Editing a nanobody against a fungal SRPBCC protein

The target, an SRPBCC family protein from Dothideomycetidae: MVHIHTQTEIAASPEKVREIFLDFAKLSEWHKTVFKEIHYAPGKTSPDVGDKLKVIGEGMTFEPIVVENSAQKFAWIGSLPYIFTGVHAYHFRHSQENPGNTTFVQEENFSGLLSFLMWTSMGSRTKAGFEKINADLKARAESS

The starting nanobody: EVQLVESGGGLVQAGGSLRLSCVASGITISGRFMAWYRQPPGNERDWVATIMGINPVYADSVKGRFTVSRDNAKNTLYLQMNSLEPEDTATYYCWDFDDRIWGQGTLVTVSS

Structure prediction before any mutation:
Amino acid sequence: MVHIHTQTEIAASPEKVREIFLDFAKLSEWHKTVFKEIHYAPGKTSPDVGDKLKVIGEGMTFEPIVVENSAQKFAWIGSLPYIFTGVHAYHFRHSQENPGNTTFVQEENFSGLLSFLMWTSMGSRTKAGFEKINADLKARAESS
Amino acid sequence: EVQLVESGGGLVQAGGSLRLSCVASGITISGRFMAWYRQPPGNERDWVATIMGINPVYADSVKGRFTVSRDNAKNTLYLQMNSLEPEDTATYYCWDFDDRIWGQGTLVTVSS
């Protein structure tokens, strides 16, 4: 099992941060590197539980399935059959340090036969990517 | 008609165990992408665990304490819950990703 965790404080409400993050049609306005495009399921304008999304990332495309979409958490599962399963969670938590603001948390857990190899070859680059998303989202949310 | 029926909920002391069952009809659960969710009182529905092919996946809050499994002969999905905590109190739902249906839920109450 490989676990990656990042967090950042964002001077905006959890509701605003969540709205910005899940508006995938505007993703390219604030973030262009780790995720180039995220597409809702066909005919959809929101990422509901059970929806298969299409994520076009840097160097790879995958189709995760949404497992949670609530006021403070969005999560999906991505897998390559018989190889690995990864759970990625985005948390829009009320900040304890700065009431009214958001503690934005990203967590990723990989499991399966190749999870160790993915960590040794991709782990630090993956965490840096999460931190880039954090910074870009923070800049977007704080700019109004 | 596809139906999922959960059972096995009840009142249990903290530290105790329960096994929930989700009996499916109208589909064969073998190989299906299925999950357990829970809705704590006054809160939104949370993902608990998923089973995809041979790989179960768990939410961090239940990892090491809960086990999802299926019995294809009985067409039943199980959730074994050990080391229960008051925070596990919720209505538990079974979900089938292919047909996108919920069961009616089974209430679990964990007392301190």
């Amino acid at each position: 099992m490989v676990h990656i965790h990042t967090q950042t404080e964002i001077a905006a409400s959890p509701e605003k941060v969540r709205e910005i993050f899940l508006d995938f049609a505007k993703l390219s306005e604030w973030h262009k590197t780790v995720f180039k495009e995220i597409h809702y399921a066909p005919g959809k304008t929101s990422p509901d539980v059970g929806d298969k999304l299409k994520v076009i990332g840097e160097g790879m495309t995958f189709e995760p399935i949404v497992v949670e979409n609530s006021a403070q958490k969005f999560a999906w599962i991505g897998s390559l059959p018989y190889i690995f399963t990864g759970v990625h969670a985005y948390h829009f938590r009320h900040s304890q340090e700065n009431p009214g603001n958001t503690t934005f948390v990203q967590e990723e857990n990989f499991s399966g036969l190749l999870s160790f190899l993915m960590w040794t070859s991709m782990g630090s680059r993956t965490k840096a990517g999460f931190e880039k998303i954090n910074a870009d989202l923070k800049a977007r949310a704080e700019s109004s | 008609e596809v139906q999922l029926v959960e059972s096995g909920g009840g009142l249990v002391q903290a530290g105790g165990s329960l096994r929930l069952s989700c009996v499916a009809s109208g589909i064969t659960i073998s190989g299906r992408f299925m999950a357990w969710y829970r809705q704590p009182p006054g809160n939104e529905r949370d993902w608990v665990a998923t089973i995809m092919g041979i790989n179960p996946v768990y939410a961090d809050s239940v990892k090491g304490r809960f086990t999802v499994s299926r019995d294809n002969a009985k067409n039943t999905l199980y959730l074994q819950m050990n080391s229960l905590e008051p925070e596990d109190t919720a209505t538990y739902y079974c979900w089938d990703f292919d047909d996108r249906i919920w069961g009616q839920g089974t209430l679990v109450t964990v007392s301190s």

The site spans target strands bearing I65, V67, I77, T85 and V87, and a loop containing V49, G50 and D51. Numbering is sequential along each chain, not by an antibody scheme. All structures and effects are computed by comparing modelled complexes; nothing is measured. Each trial builds on, and is compared with, the best design so far.

The binder's F97, in CDR3, lies against target G50, I65 and V67. What does F97→N do to predicted binding? It strengthens it, and the edit is kept. Asparagine only grazes G50 and I65, so the contacts do not explain the gain.

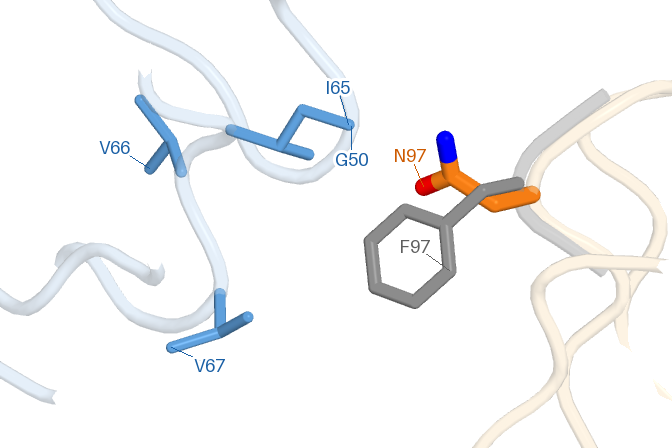
F97→N near target G50, I65 and V67, with the old side chain gray, the new one orange and target residues blue. In every panel, a dashed line is a polar contact in that particular model; the text goes by what most predictions agree on, which may be fewer bonds.

In CDR1, F33 rests on target I65; in CDR2, P56 has no lasting contact. Is F33→M/P56→L a poorer binder? No, it is predicted to be better, and both edits stay. M33 still meets I65, and L56 finds no firm partner. Binder N55 gains a hydrogen bond to target T85, while binder K63 loses one to N109. Flexible methionine may fit better, but neither edit can be credited alone.

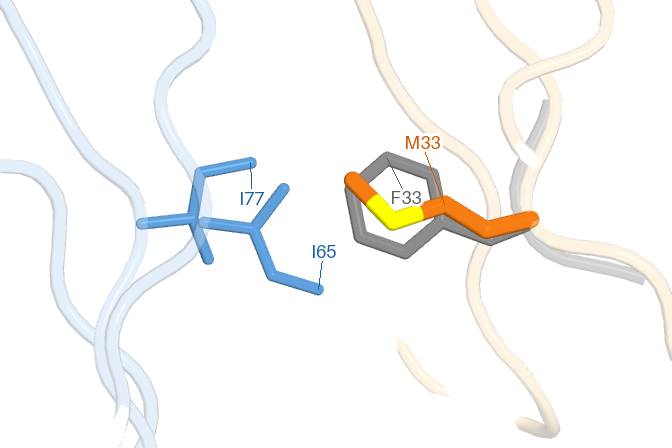
F33→M near target I65 and I77.

N97 grazes target G50 and I65. Does N97→L cost us anything? Yes, much predicted binding is lost, so N97 stays. Leucine only brushes I65, and binder E44 loses its hydrogen bond to the target's A71 backbone. Leucine is similar in size to asparagine, suggesting that polarity matters here.

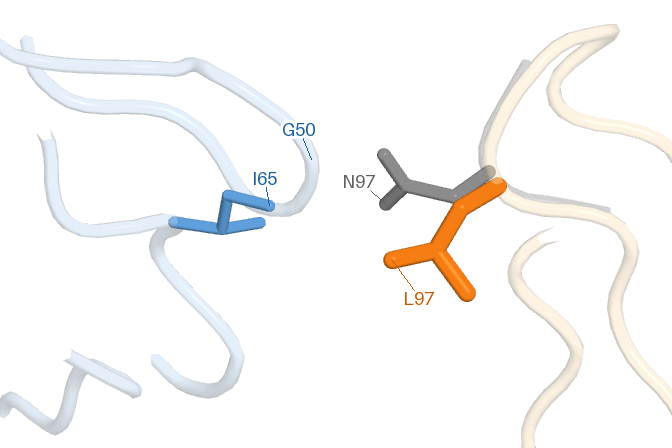
N97→L near target G50 and I65.

T50 in CDR2 sits on target I77, and W95 in CDR3 on V49. With T50→A/W95→R, does the binder hold on differently? Yes, its predicted hold is far weaker, and the pair is discarded. The model cannot place it reliably. Shrinking one side chain and charging the other may both spoil hydrophobic contacts.

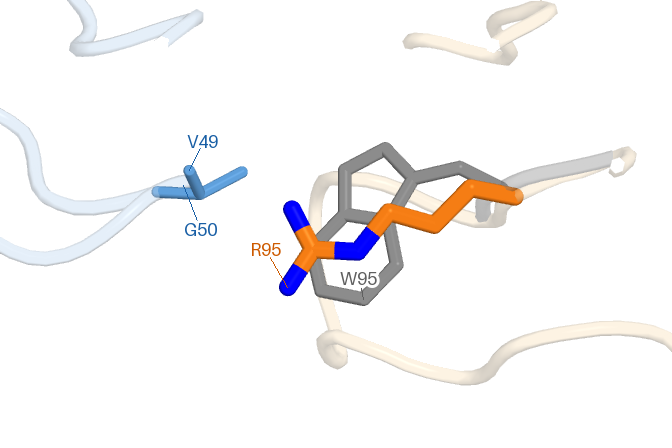
W95→R near target V49 and G50, overlaid on the earlier pose.

M52 in CDR2 contacts target I77, while N97 skims G50 and I65. What does M52→W/N97→H do to predicted binding? It weakens it, and neither edit is kept. W52 reaches S79 as well as I77, H97 presses on G50 and I65, and binder K63 regains its bond to N109. The added contacts leave the decline unexplained.

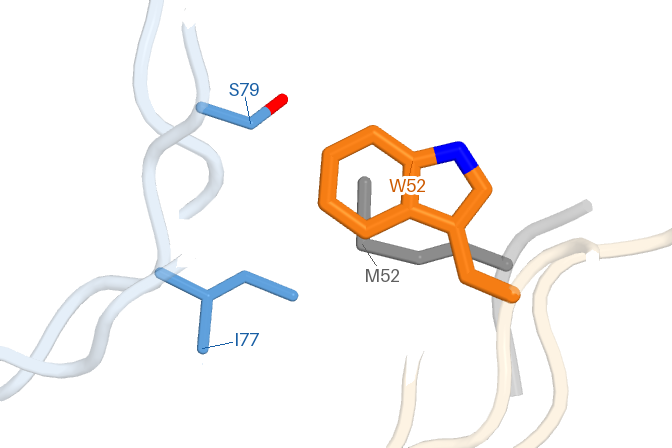
M52→W near target I77 and S79.

N97 lies lightly against target G50 and I65. Is N97→S a poorer binder? Yes, far poorer in the prediction, and it is dropped. Serine makes no persistent contact. Polarity alone seems insufficient; asparagine's reach may matter too.

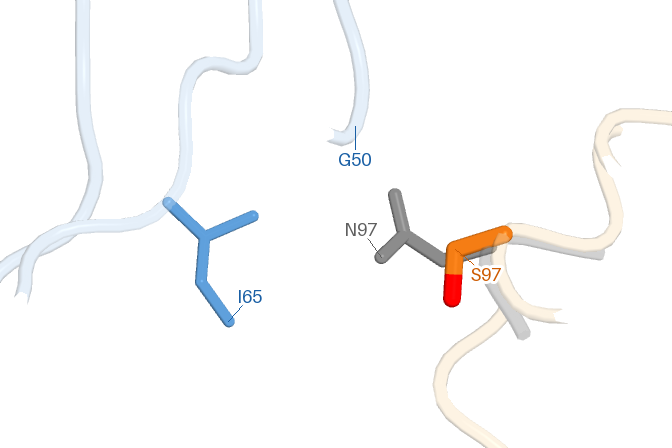
N97→S near target G50 and I65.

V57 in CDR2 now touches target I77 and V87. Does V57→F cost us anything? No, predicted binding improves, and F57 is carried forward. The ring covers I77, T85 and V87, although binder N55 loses its hydrogen bond to T85. A broad nonpolar side chain probably suits this largely hydrophobic strand surface.

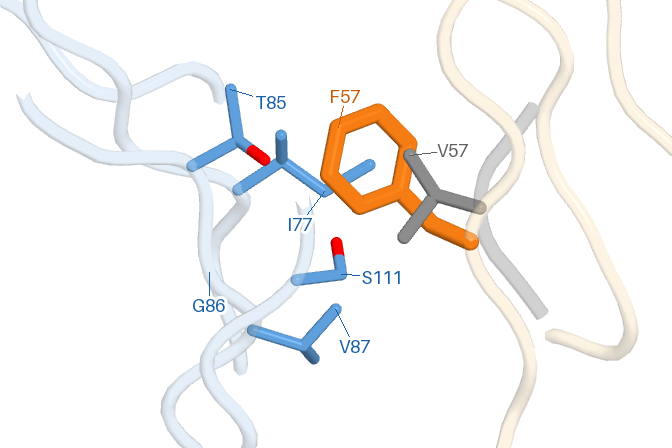
V57→F near target I77, T85 and V87.

N97 still brushes target G50 and I65. Does N97→A change the binder's hold? Yes, the modelled hold is much weaker, so the edit is rejected. Alanine has no stable contact. Binder W95 gains contact with G50, but E44 and W47 lose hydrogen bonds to target A71 and E68. Position 97 may influence how the whole binder sits.

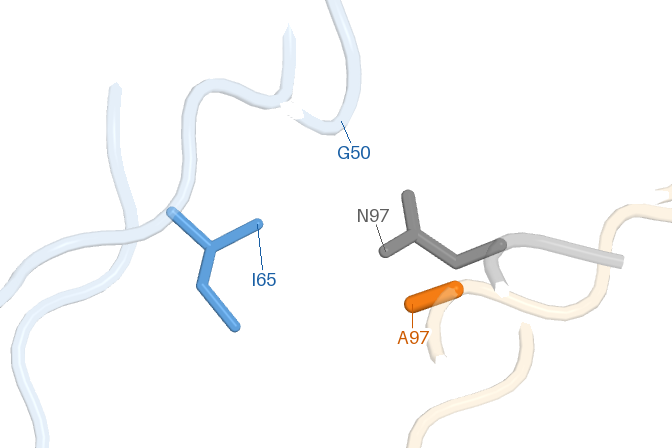
N97→A near target G50 and I65.

R100 in CDR3 forms a salt bridge with target D51, rests on G50 and hydrogen-bonds to the V49 and G50 backbone, close to the like-charged K44. What does R100→K do to predicted binding? Nothing notable, and R100 remains. Lysine keeps the salt bridge and G50 contact, but loses the backbone bonds and the proximity to K44. Positive charge near D51 may be what counts most.

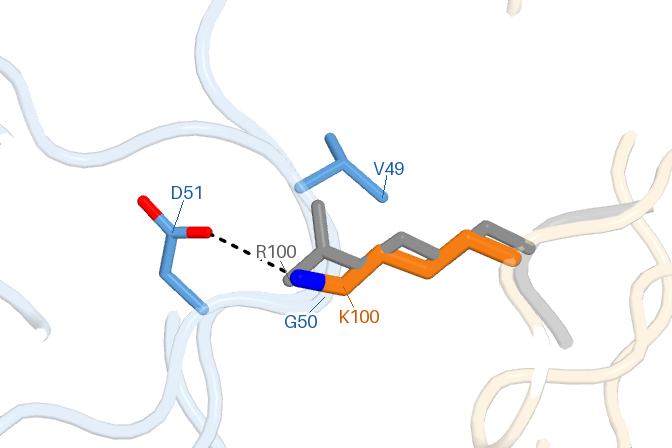
R100→K near target V49, G50 and D51.

T50 contacts target I77, and L56 just reaches S111. Is T50→H/L56→I a poorer binder? Yes, it is predicted to be much poorer, and is set aside. H50 touches V67 and I77, while I56 has no lasting contact. Binder N97 gains a hydrogen bond to the G50 backbone, and D60 loses one to target N109. Histidine may crowd the interface, though either edit could be responsible.

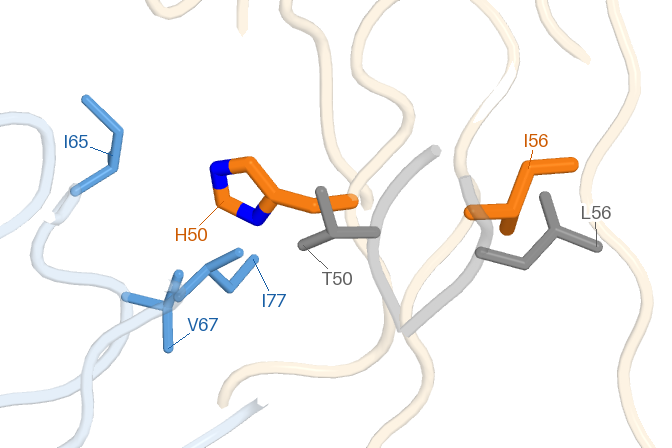
T50→H/L56→I, with target I65, V67 and I77.

F57 covers target I77, T85 and V87, and N97 skims G50 and I65. Does F57→T/N97→S cost us anything? Yes, predicted binding falls sharply, and both are dropped. No dependable arrangement emerges. N97→S was already damaging alone, so threonine's share is unknown.

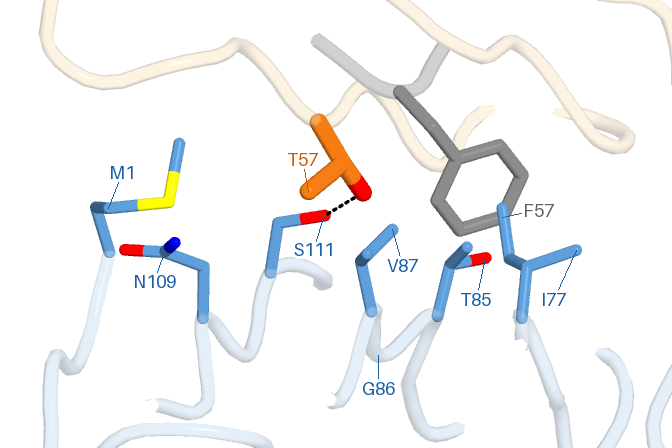
F57→T near target I77, T85 and V87.

N97 grazes target G50 and I65, while R100 bonds to the V49–D51 loop. Does N97→G/R100→L change the hold? Yes, it is predicted to be far weaker, and neither edit stays. The binder's placement becomes uncertain. Leucine cannot form the salt bridge, and glycine may loosen CDR3.

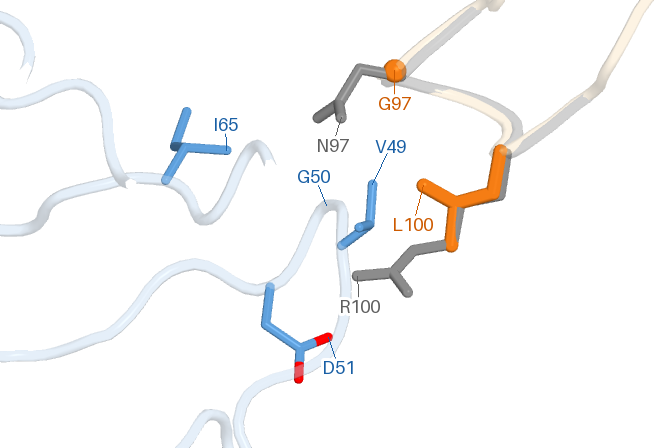
N97→G/R100→L near target V49, G50, D51 and I65, overlaid on the earlier pose.

R100 pairs with target D51 and the neighboring backbone. What does R100→G alone do to predicted binding? It weakens it greatly, so arginine stays. The model finds no convincing complex. Since lysine is tolerated, a long, positive side chain probably anchors this loop.

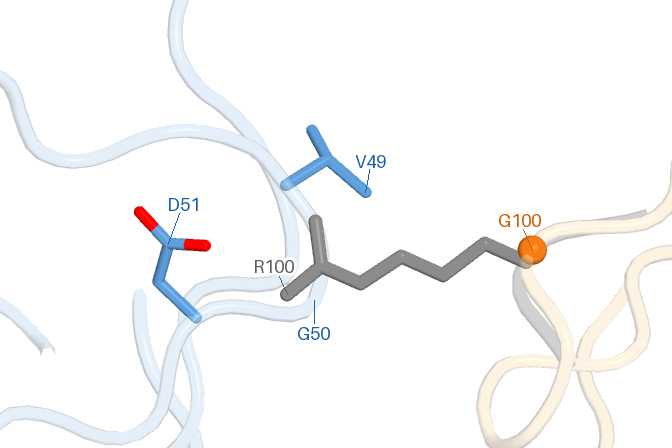
R100→G near target V49, G50 and D51, overlaid on the earlier pose.

N97 makes faint contact with target G50 and I65. Is N97→V a poorer binder? Yes, by a wide predicted margin, and it is discarded. Valine settles against I65, and binder Y37 gains contact with V49. However, E44 loses its contacts with target S70 and A71, and W47 its backbone bond to E68. Local packing apparently cannot offset losses elsewhere.

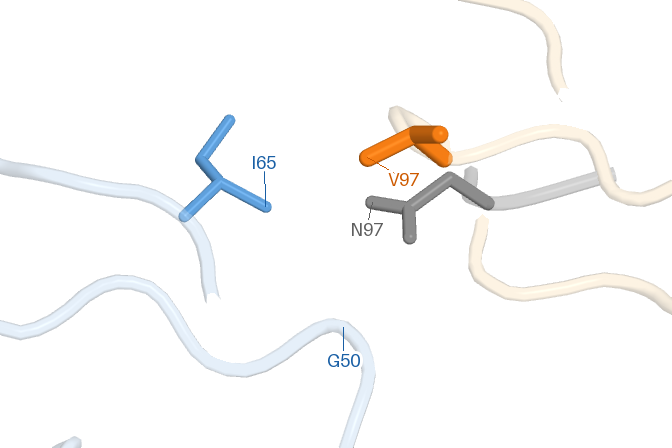
N97→V near target G50 and I65.

F57 lies across target I77, T85 and V87, and W95 against V49. Does F57→I/W95→M cost us anything? Yes, a great deal of predicted binding, and both rings are retained. The variant has no reliable placement. Both replacements are hydrophobic, so ring size or shape may matter at one or both positions.

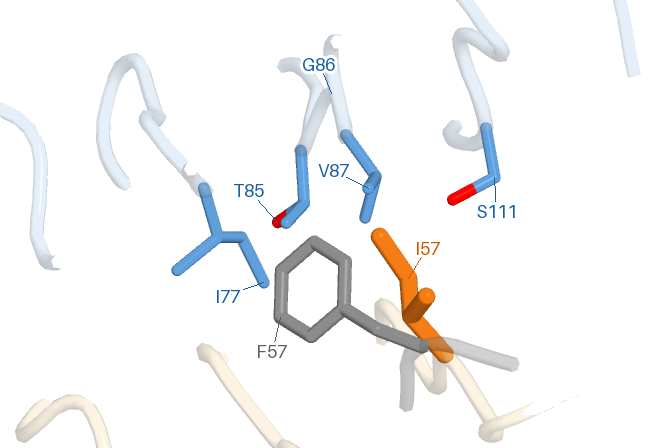
F57→I near target I77, T85 and V87.

N97 brushes target G50 and I65, and R100 pairs with D51. Does N97→L/R100→N change the hold? Yes, the predicted hold drops steeply, and the pair is rejected. The model cannot settle on an arrangement. Asparagine at 100 lacks the charge, but N97→L is harmful by itself, so the effects cannot be separated.

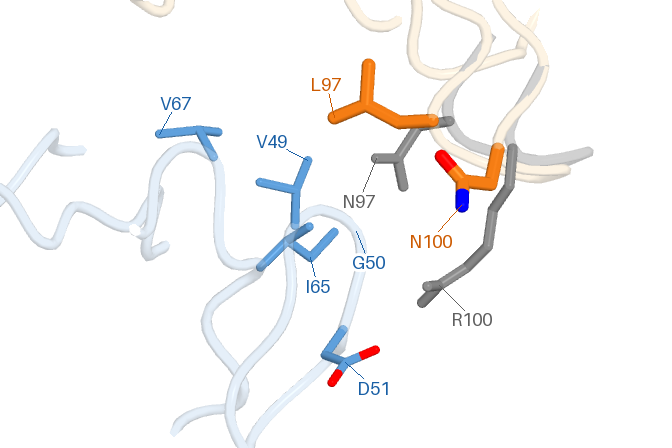
N97→L/R100→N near target V49, G50, D51 and I65, overlaid on the earlier pose.

W95 rests on target V49. What does W95→I do to predicted binding? It weakens it severely, and tryptophan stays. Isoleucine makes no lasting contact, and the binder shifts. M33 leaves target I65, and Y37 trades V67 for V49; D60 now pairs with target K73, and R100 touches K52. Tryptophan's bulk probably helps seat the binder.

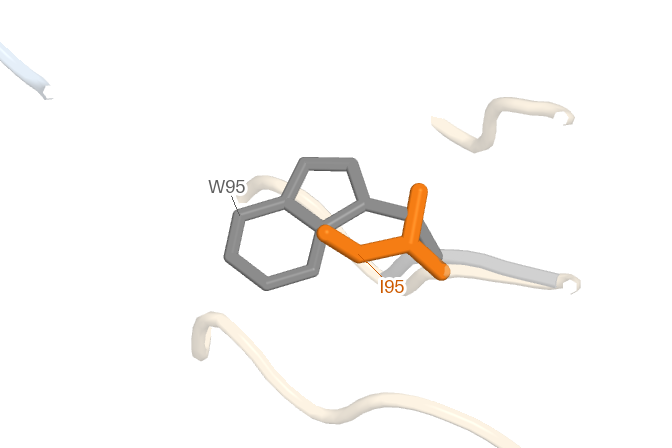
W95→I with the old binder overlaid on the new pose and no target residue close enough to draw.

The best design overall carries F33→M/P56→L/V57→F/F97→N. It is predicted to bind far better than the start, with a confidently modelled interface.

Its sequence: EVQLVESGGGLVQAGGSLRLSCVASGITISGRMMAWYRQPPGNERDWVATIMGINLFYADSVKGRFTVSRDNAKNTLYLQMNSLEPEDTATYYCWDNDDRIWGQGTLVTVSS

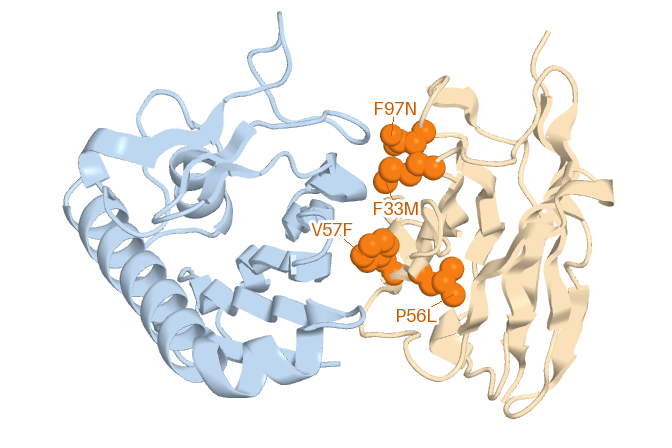
The final complex, with the target pale blue, the binder pale orange and changed side chains as orange spheres.

Against this target, the predictions favor an aromatic ring at binder position 57 over I77, T85 and V87, tryptophan at 95 against V49, and arginine or lysine at 100 beside D51. At 97 they favor asparagine despite its slight contact. M33 on target I65 and T50 on I77 also belong to the favored interface, though neither is tested alone. So do the unedited framework contacts: Y37 and W47 along target V67 and E68, E44 at S70 and A71, and D60 and K63 at N109. The predictions argue against shrinking W95, stripping the positive side chain from 100, putting small or hydrophobic residues at 97, and assuming that more contact means a better design.